Q: An arginine on a loop stands out at this site on small ribosomal subunit protein uS8c from Pavlovaceae. The binder is an antibody Fv, numbered sequentially along each chain.

Target: MINDTISDMLTRIRNASQAKHQIVKVRATKITEAIAKILLDEGFILDFRQAELADKSKYILISLKYKRNRTKDPIIESIQRVSRPGLRLYTSYAELPSGTSNTRTLILSTSKGLMTSHQARMQKLGGEILCYIW

Starting antibody: VH: QVQLVQSGAEVKKPGASVKVSCKASGYTDTIYEMHWVRQAPGQGLEWMGYIYNIAKHAEYNQKFKDRVTMTRDTSTSTVYMELSSLRSEDTAVYYCARQELPNENVAYWGQGTLVTVSS VL: DVVMTQSPLSLPVTLGQPASISCRSSQSLLDDEGDNLLHWFQQRPGQSPRRLIYKASNRDSGVPDRFSGSGSGTDFTLKISRVEAEDVGVYYCSQSLGTTDTFGGGTKVEIK

Predicted structure:
């Protein structure tokens, strides 16, 4: 199911970031590729690419990003779904957070594809709330 | 730190409605669930429902689904719980409880609002 | 609906001794991320509830380390290693796995 795929991706990224891994593997779907693209554009990851394993299953390999400090803290401090399992939340652009607390990035699925809440607000688009990152 | 301040105690007759408010102090650019939980005298906690701050979505305990409505006013950082068709067994302290998301974030509780339903 | 059953209903404890409270759910509280969506709350006499433990075993900030949570799936335990006078009150478990929440019936902790 699509919600299971997103939750699996977020859990894998979170676990790999906490373990200080350089690469995390997630299942390749249109949704996971779109999320990975946003993570790249927003500066949370170094890069990503598709790969096919011996069993013909397709994956995205994500290069995780770390601070250049002694403890190598992850750039992604947290990445999680907003809604409860099985629940899909929808919002209008007017109800999106308008504050300037820039510690959190919210990802939405809109009629024009996946985008950040900032992008959605600028385009006056509502949509389904997927996850947030900081 | 967020503090939740609820409206004052109310005395109602059977068949009336009550609307309890819960106002958060401070600015927040966070996502949360605002829960309502009641406690009848000498009884345990009973979950009534929640509403999200950034979505038109509420979930209600089936027991109250036909009588409860939760609304929000984002301009005043206030959430409301309205319970209609009151009965004597609705006499309780009503709490708002704000669960910041994700769950590892802090949970805040209001001071409670006593609603007394008597003829 | 997920039914939450607590035991015991009343728990008299001697100061300085351990206390243990059980919570059982009618279905597994393990989510698809591997977290148990079971939480513990304390309500002192005359006060609002407060959360002590989230996701079965994680202590909230400011909660003394004498409180600990354990368990997985359907069986969960809250332990107080050495009961103090301020620990008197009613303790509740709750679940948040589905789209709705439920509380257990509560366990009253008293000093005997």
């Amino acid at each position: 199911m699509i919600n299971d795929t997103i939750s699996d991706m977020l859990t894998r990224i979170r676990n790999a970031s906490q373990a200080k891994h350089q690469i995390v593997k997630v299942r390749a779907t249109k949704i996971t590729e779109a999320i990975a693209k946003i993570l790249l554009d927003e500066g949370f990851i170094l890069d990503f690419r598709q790969a096919e394993l011996a069993d013909k299953s397709k994956y995205i390999l994500i290069s995780l990003k770390y601070k250049r400090n002694r403890t190598k803290d992850p750039i992604i401090e947290s990445i999680q779904r907003v809604s409860r399992p099985g629940l899909r939340l929808y919002t209008s652009y007017a109800e999106l957070p308008s504050g300037t607390s820039n510690t959190r990035t919210l990802i939405l699925s809109t009629s024009k594809g996946l985008m950040t809440s900032h992008q959605a607000r600028m385009q006056k688009l509502g949509g389904e709330i997927l996850c947030y990152i900081w | 730190q967020v503090q939740l301040v609820q409206s004052g105690a109310e005395v109602k007759k059977p068949g009336a409605s009550v609307k309890v408010s819960c106002k958060a102090s401070g600015y927040t650019d966070t996502i949360y669930e605002m829960h309502w939980v009641r406690q009848a005298p000498g009884q345990g906690l009973e979950w009534m429902g929640y509403i999200y701050n950034i979505a038109k979505h509420a979930e209600y305990n089936q027991k109250f689904k036909d009588r409860v409505t939760m609304t929000r006013d984002t301009s005043t950082s206030t959430v409301y719980m309205e319970l209609s068709s009151l009965r004597s067994e609705d006499t309780a302290v009503y709490y708002c409880a704000r669960q910041e998301l994700p769950n590892e974030n802090v949970a805040y509780w209001g001071q409670g609002t006593l609603v007394t339903v008597s003829s | 609906d997920v039914v939450m059953t607590q035991s015991p209903l009343s728990l008299p404890v001697t100061l300085g001794q351990p206390a243990s409270i059980s919570c059982r759910s009618s279905q597994s509280l393990l989510d698809d991320e591997g977290d148990n969506l079971l939480h513990w709350f304390q309500q002192r006499p005359g006060q609002s509830p407060r959360r002590l433990i989230y996701k079965a075993s994680n202590r909230d900030s400011g909660v003394p380390d004498r409180f600990s949570g354990s368990g997985s799936g359907t069986d969960f335990t809250l332990k107080i290693s050495r009961v103090e006078a301020e620990d008197v009150g009613v303790y509740y478990c709750s679940q948040s796995l589905g789209t709705t929440d439920t509380f257990g019936g509560g366990t009253k902790v008293e000093i005997k």

How do they meet?

A: That target residue, Arg84, forms salt bridges with heavy-chain Glu33 and light-chain Asp101. Heavy-chain loops also cover the target's hydrophobic Val82, Leu87 and Leu89. Every structure and outcome here is a computer prediction, with nothing measured in a lab.

Q: Is a variant with aspartate in place of light-chain Glu33 and valine in place of light-chain Leu97 a predicted improvement?

A: Yes, an improvement, and it becomes the parent for further replacements. The shorter aspartate keeps the salt bridge to target Arg14 and adds a hydrogen bond to target Thr11. Val97 grazes target Pro85, where leucine had no steady contact. Either replacement could be responsible.

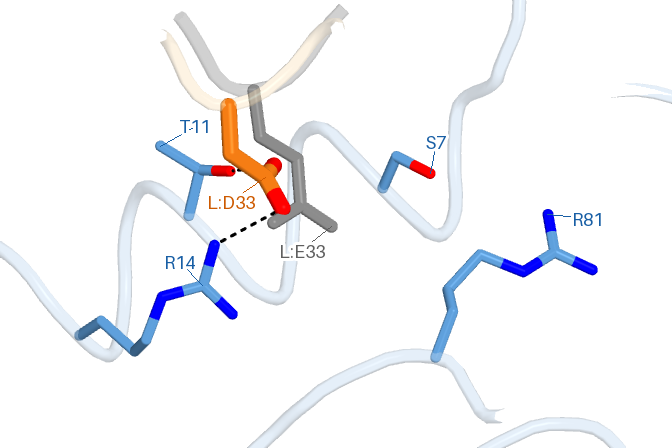
Aspartate (orange) in place of light-chain Glu33 (gray), with target Thr11 and Arg14 (blue). Each close-up shows one of several predicted models, with close polar atoms joined by dashes; the discussion ignores those that don't recur across predictions.

Q: Would phenylalanine in place of heavy-chain Glu59 and methionine in place of light-chain Asp33 tighten or loosen the modelled grip?

A: Loosen it, so the parent stays. Methionine spreads over the target helix around Arg14 but gives up aspartate's salt bridge, although light-chain Asp35 gains one. Phe59 settles on target Leu87 and Leu89 while heavy-chain His57 loses them, so the added packing may partly displace what was already there.

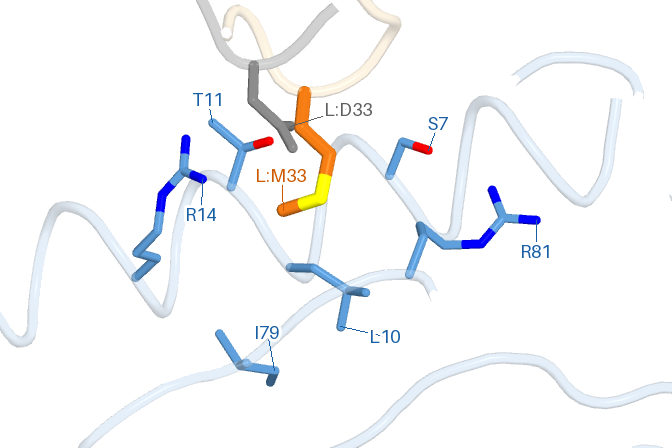
Methionine in place of light-chain Asp33, with target Ser7, Leu10, Thr11, Arg14 and Arg81.

Q: True or false: phenylalanine in place of heavy-chain His57 and serine in place of light-chain Asp60 would boost predicted affinity.

A: True, predicted affinity goes up, and both carry forward. Phenylalanine lies against target Leu87 and Leu89 as histidine did, but its nonpolar ring plausibly suits leucines better. Light-chain position 60 has no steady contact either way. Contacts also shift elsewhere, so the ring's contribution is uncertain.

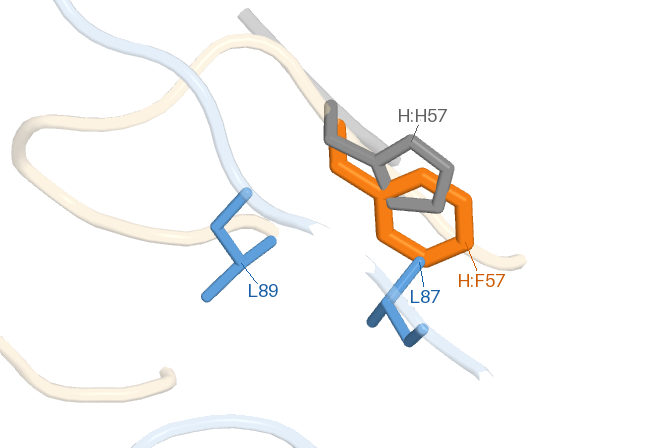
Phenylalanine in place of heavy-chain His57, with target Leu87 and Leu89.

Q: Does a heavy-chain variant with arginine in place of Tyr52, alanine in place of Pro102 and methionine in place of Asn103 raise, lower or preserve computed binding?

A: It lowers it sharply, leaving no reliable pose. In the parent, Tyr52 rests on target Leu87 and Leu89, and Pro102 on target Val82 and Tyr132. A charge beside the leucines or the loss of proline's rigidity could each hurt.

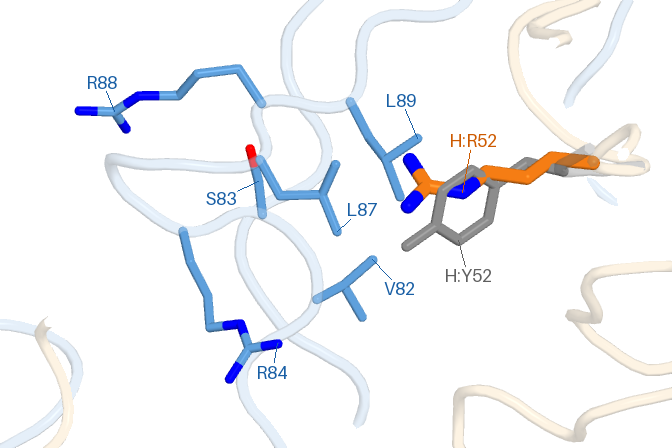
Arginine in place of heavy-chain Tyr52, with target Arg84, Leu87 and Leu89.

Q: Up, down or flat: where does predicted binding go with threonine in place of heavy-chain Leu101 and tryptophan in place of light-chain Gly98?

A: Far down, and the complex cannot be modelled confidently. The parent's Leu101 touches target Tyr132 and Trp134, and Gly98 hydrogen-bonds through its backbone to target Arg84. Threonine may be too small and polar for those rings, and tryptophan may crowd the arginine.

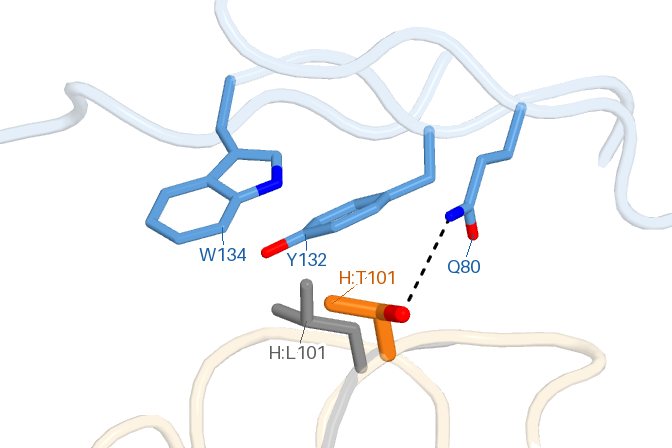
Threonine in place of heavy-chain Leu101, with target Gln80, Tyr132 and Trp134.

Q: Relative to the parent, would histidine in place of light-chain Asp33 and glutamate in place of light-chain Thr100 be expected to raise or lower binding?

A: Lower it greatly, most likely. Histidine lacks the negative charge that pairs with target Arg14, while Thr100 only skims target Arg84. Without a dependable structure, the cause remains open.

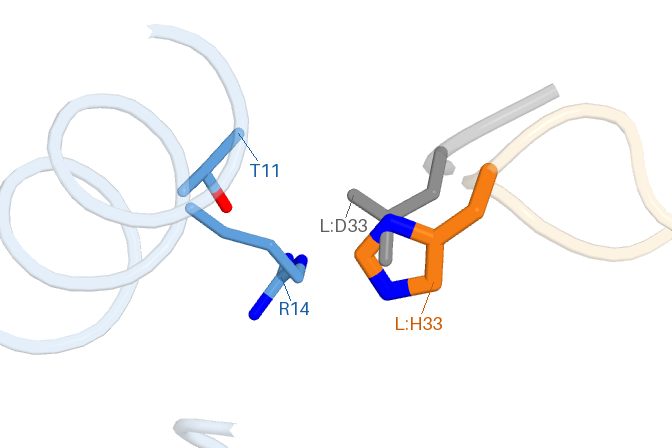
Histidine in place of light-chain Asp33, with target Thr11 and Arg14.

Q: Is alanine in place of heavy-chain Asp29, with isoleucine in place of light-chain Thr99, a predicted improvement?

A: No, it's a large step backward, with no trustworthy pose. Asp29 hydrogen-bonds to the backbone of target Ser98 and Gly99, which alanine's side chain cannot do. Isoleucine might also disturb the loop beside target Arg84.

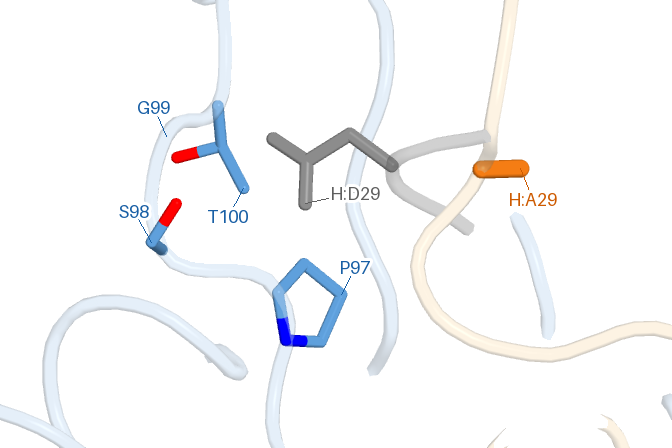
Alanine in place of heavy-chain Asp29, laid onto the parent's pose, with target Pro97, Ser98 and Gly99.

Q: Would valine in place of heavy-chain Ile31, methionine in place of heavy-chain Leu101 and glutamine in place of light-chain Leu37 tighten or loosen the modelled grip?

A: Tighten it, making this the parent. Valine keeps target Val82 but lets go of Leu106. Methionine meets target Tyr132 and Trp134 as leucine did, perhaps fitting the rings more flexibly. Light-chain position 37 stays off the interface, and heavy-chain Asn103 gains a hydrogen bond to target Gln80. No single replacement can be credited.

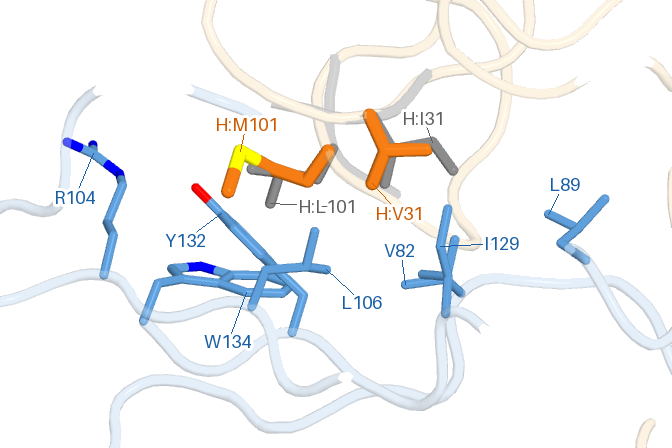
Valine in place of heavy-chain Ile31 and methionine in place of heavy-chain Leu101, with target Val82, Leu106, Tyr132 and Trp134.

Q: True or false: tyrosines in place of heavy-chain Thr30, Lys56 and Met101 would boost predicted affinity.

A: False; predicted affinity falls steeply. Tyr30 reaches target Arg104, and Tyr56 engages target Tyr90, Thr91 and Ser92. However, position 101 loses target Tyr132, and heavy-chain Tyr27, Asp29 and Ile54 also lose contacts. The bulky rings may unsettle the existing fit.

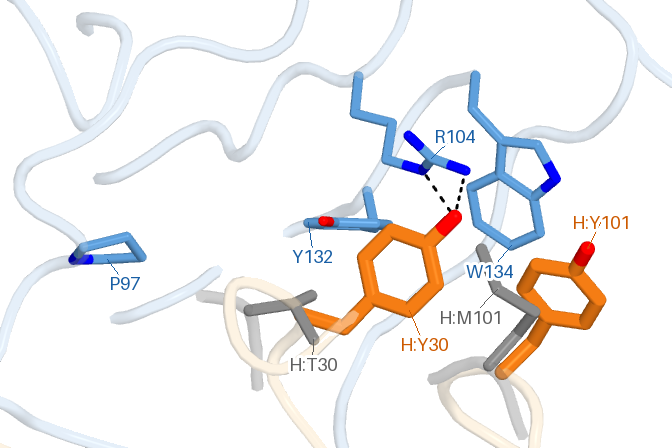
Tyrosines in place of heavy-chain Thr30 and Met101, with target Arg104, Tyr132 and Trp134.

Q: Do threonine in place of heavy-chain Val31 and leucine in place of heavy-chain Pro102 raise, lower or preserve computed binding?

A: They lower it severely, and the pose becomes uncertain. Both parent residues sit against target Val82. Threonine may be too polar there, and leucine may alter a loop shape that proline maintains.

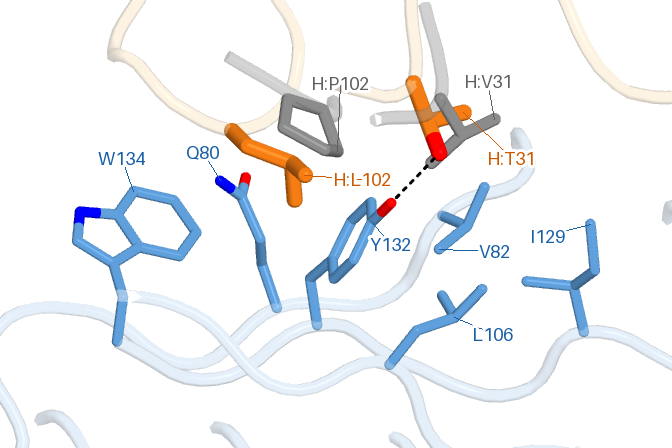
Threonine in place of heavy-chain Val31 and leucine in place of heavy-chain Pro102, with target Val82 and Tyr132.

Q: Up, down or flat: what is predicted for phenylalanine in place of heavy-chain Tyr50 and arginine in place of light-chain Asp101?

A: Down, by a lot. Target Arg84 loses both the tyrosine's packing and the aspartate's salt bridge, and neither new residue makes steady contact. Reversing the charge beside an arginine is the likelier cause, though the missing hydroxyl could matter.

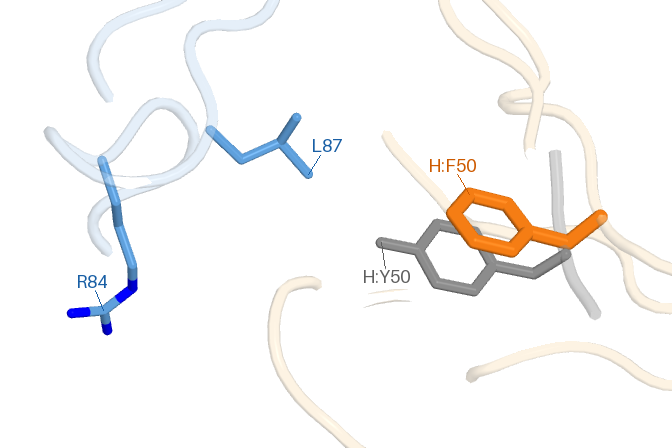
Phenylalanine in place of heavy-chain Tyr50, with target Arg84 and Leu87.

Q: Would lysine in place of heavy-chain Met101 and asparagine in place of light-chain Asp101 be expected to raise or lower binding?

A: Lower it, most likely by a wide margin. Lysine keeps target Trp134 but loses Tyr132. Asparagine resembles aspartate in shape, but it is neutral, and the salt bridge to target Arg84 disappears. Either change of charge could be costly.

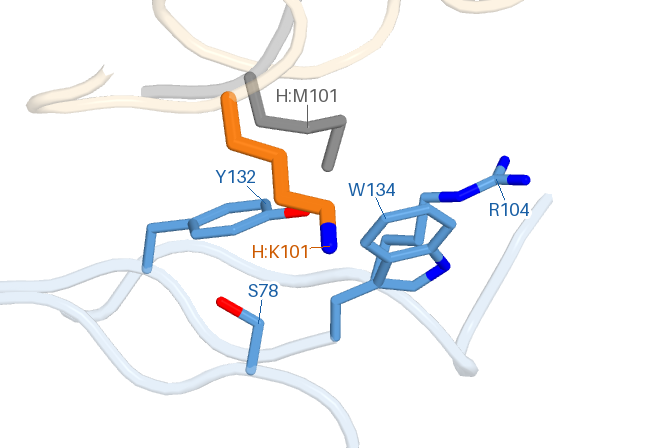
Lysine in place of heavy-chain Met101, with target Arg104, Tyr132 and Trp134.

Q: Is a variant with serine in place of heavy-chain Tyr52, isoleucine in place of heavy-chain Pro102 and threonine in place of light-chain Ser96 a predicted improvement?

A: No, it's a long step backward, without a convincing pose. Serine is probably too small to cover target Leu87 and Leu89 as tyrosine does. The proline against target Val82 is also gone, and Ser96 borders target Arg84, so the blame cannot be assigned.

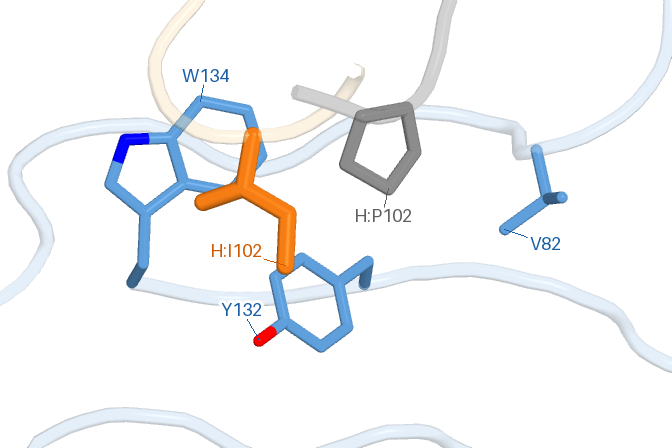
Isoleucine in place of heavy-chain Pro102, laid onto the parent's pose, with target Val82, Tyr132 and Trp134.

Q: Would leucine in place of heavy-chain Met101, leucine in place of light-chain Arg59 and valine in place of light-chain Asp101 tighten or loosen the modelled grip?

A: Loosen it greatly, and no reliable complex emerges. Earlier parents accommodate leucine at heavy-chain 101, and Arg59 has no steady target contact. Suspicion therefore falls on valine, which cannot form the salt bridge to target Arg84.

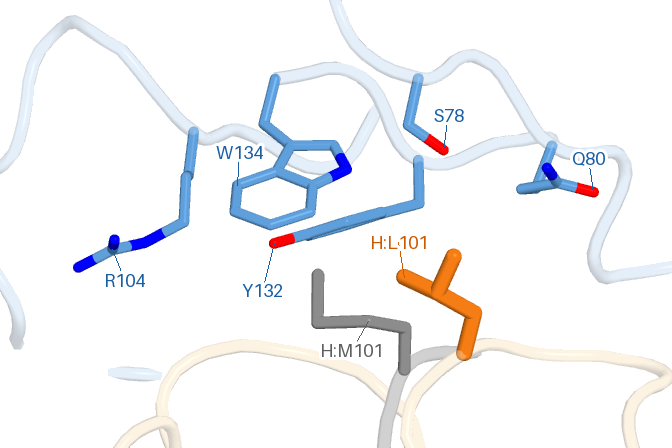
Leucine in place of heavy-chain Met101, with target Tyr132 and Trp134.

Q: Which design comes out best overall?

A: The current parent, whose confidently modelled interface is predicted to be far better than the starting one. It carries heavy-chain Val31, Phe57 and Met101, with light-chain Asp33, Gln37, Ser60 and Val97.

Its sequence: VH: QVQLVQSGAEVKKPGASVKVSCKASGYTDTVYEMHWVRQAPGQGLEWMGYIYNIAKFAEYNQKFKDRVTMTRDTSTSTVYMELSSLRSEDTAVYYCARQEMPNENVAYWGQGTLVTVSS VL: DVVMTQSPLSLPVTLGQPASISCRSSQSLLDDDGDNQLHWFQQRPGQSPRRLIYKASNRSSGVPDRFSGSGSGTDFTLKISRVEAEDVGVYYCSQSVGTTDTFGGGTKVEIK

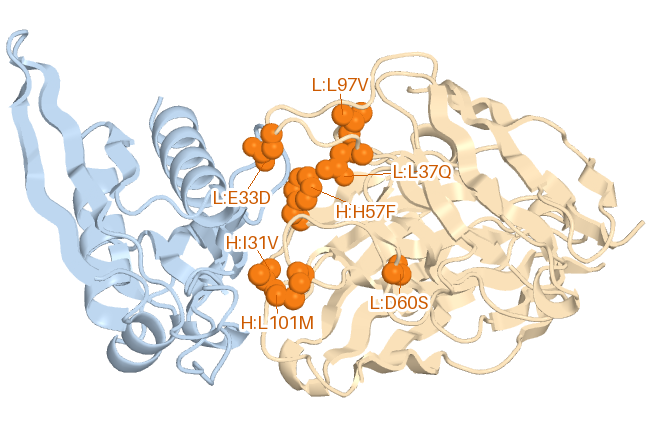
The whole final complex, with the target pale blue, the binder pale orange and side chains that differ from the start as orange spheres.

Q: What does this target want from a binder?

A: The predictions favor acids facing its arginines: heavy-chain Glu33 and light-chain Asp101 at target Arg84, supported by heavy-chain Tyr50 and light-chain Gly98, and light-chain Asp33 at target Arg14. They also favor heavy-chain Asp29 for hydrogen bonds to the backbone of target Ser98 and Gly99.

On the hydrophobic surface, they favor aromatic heavy-chain Tyr52 and Phe57 over target Leu87 and Leu89, compact heavy-chain Val31 and Pro102 against target Val82, and flexible, nonpolar heavy-chain Met101 on target Tyr132 and Trp134.

Because the replacements come in groups, each preference is an inference. Together they argue against removing those acids, putting polar or charged groups on the hydrophobic patches, or adding bulk that gains contacts at the expense of existing ones.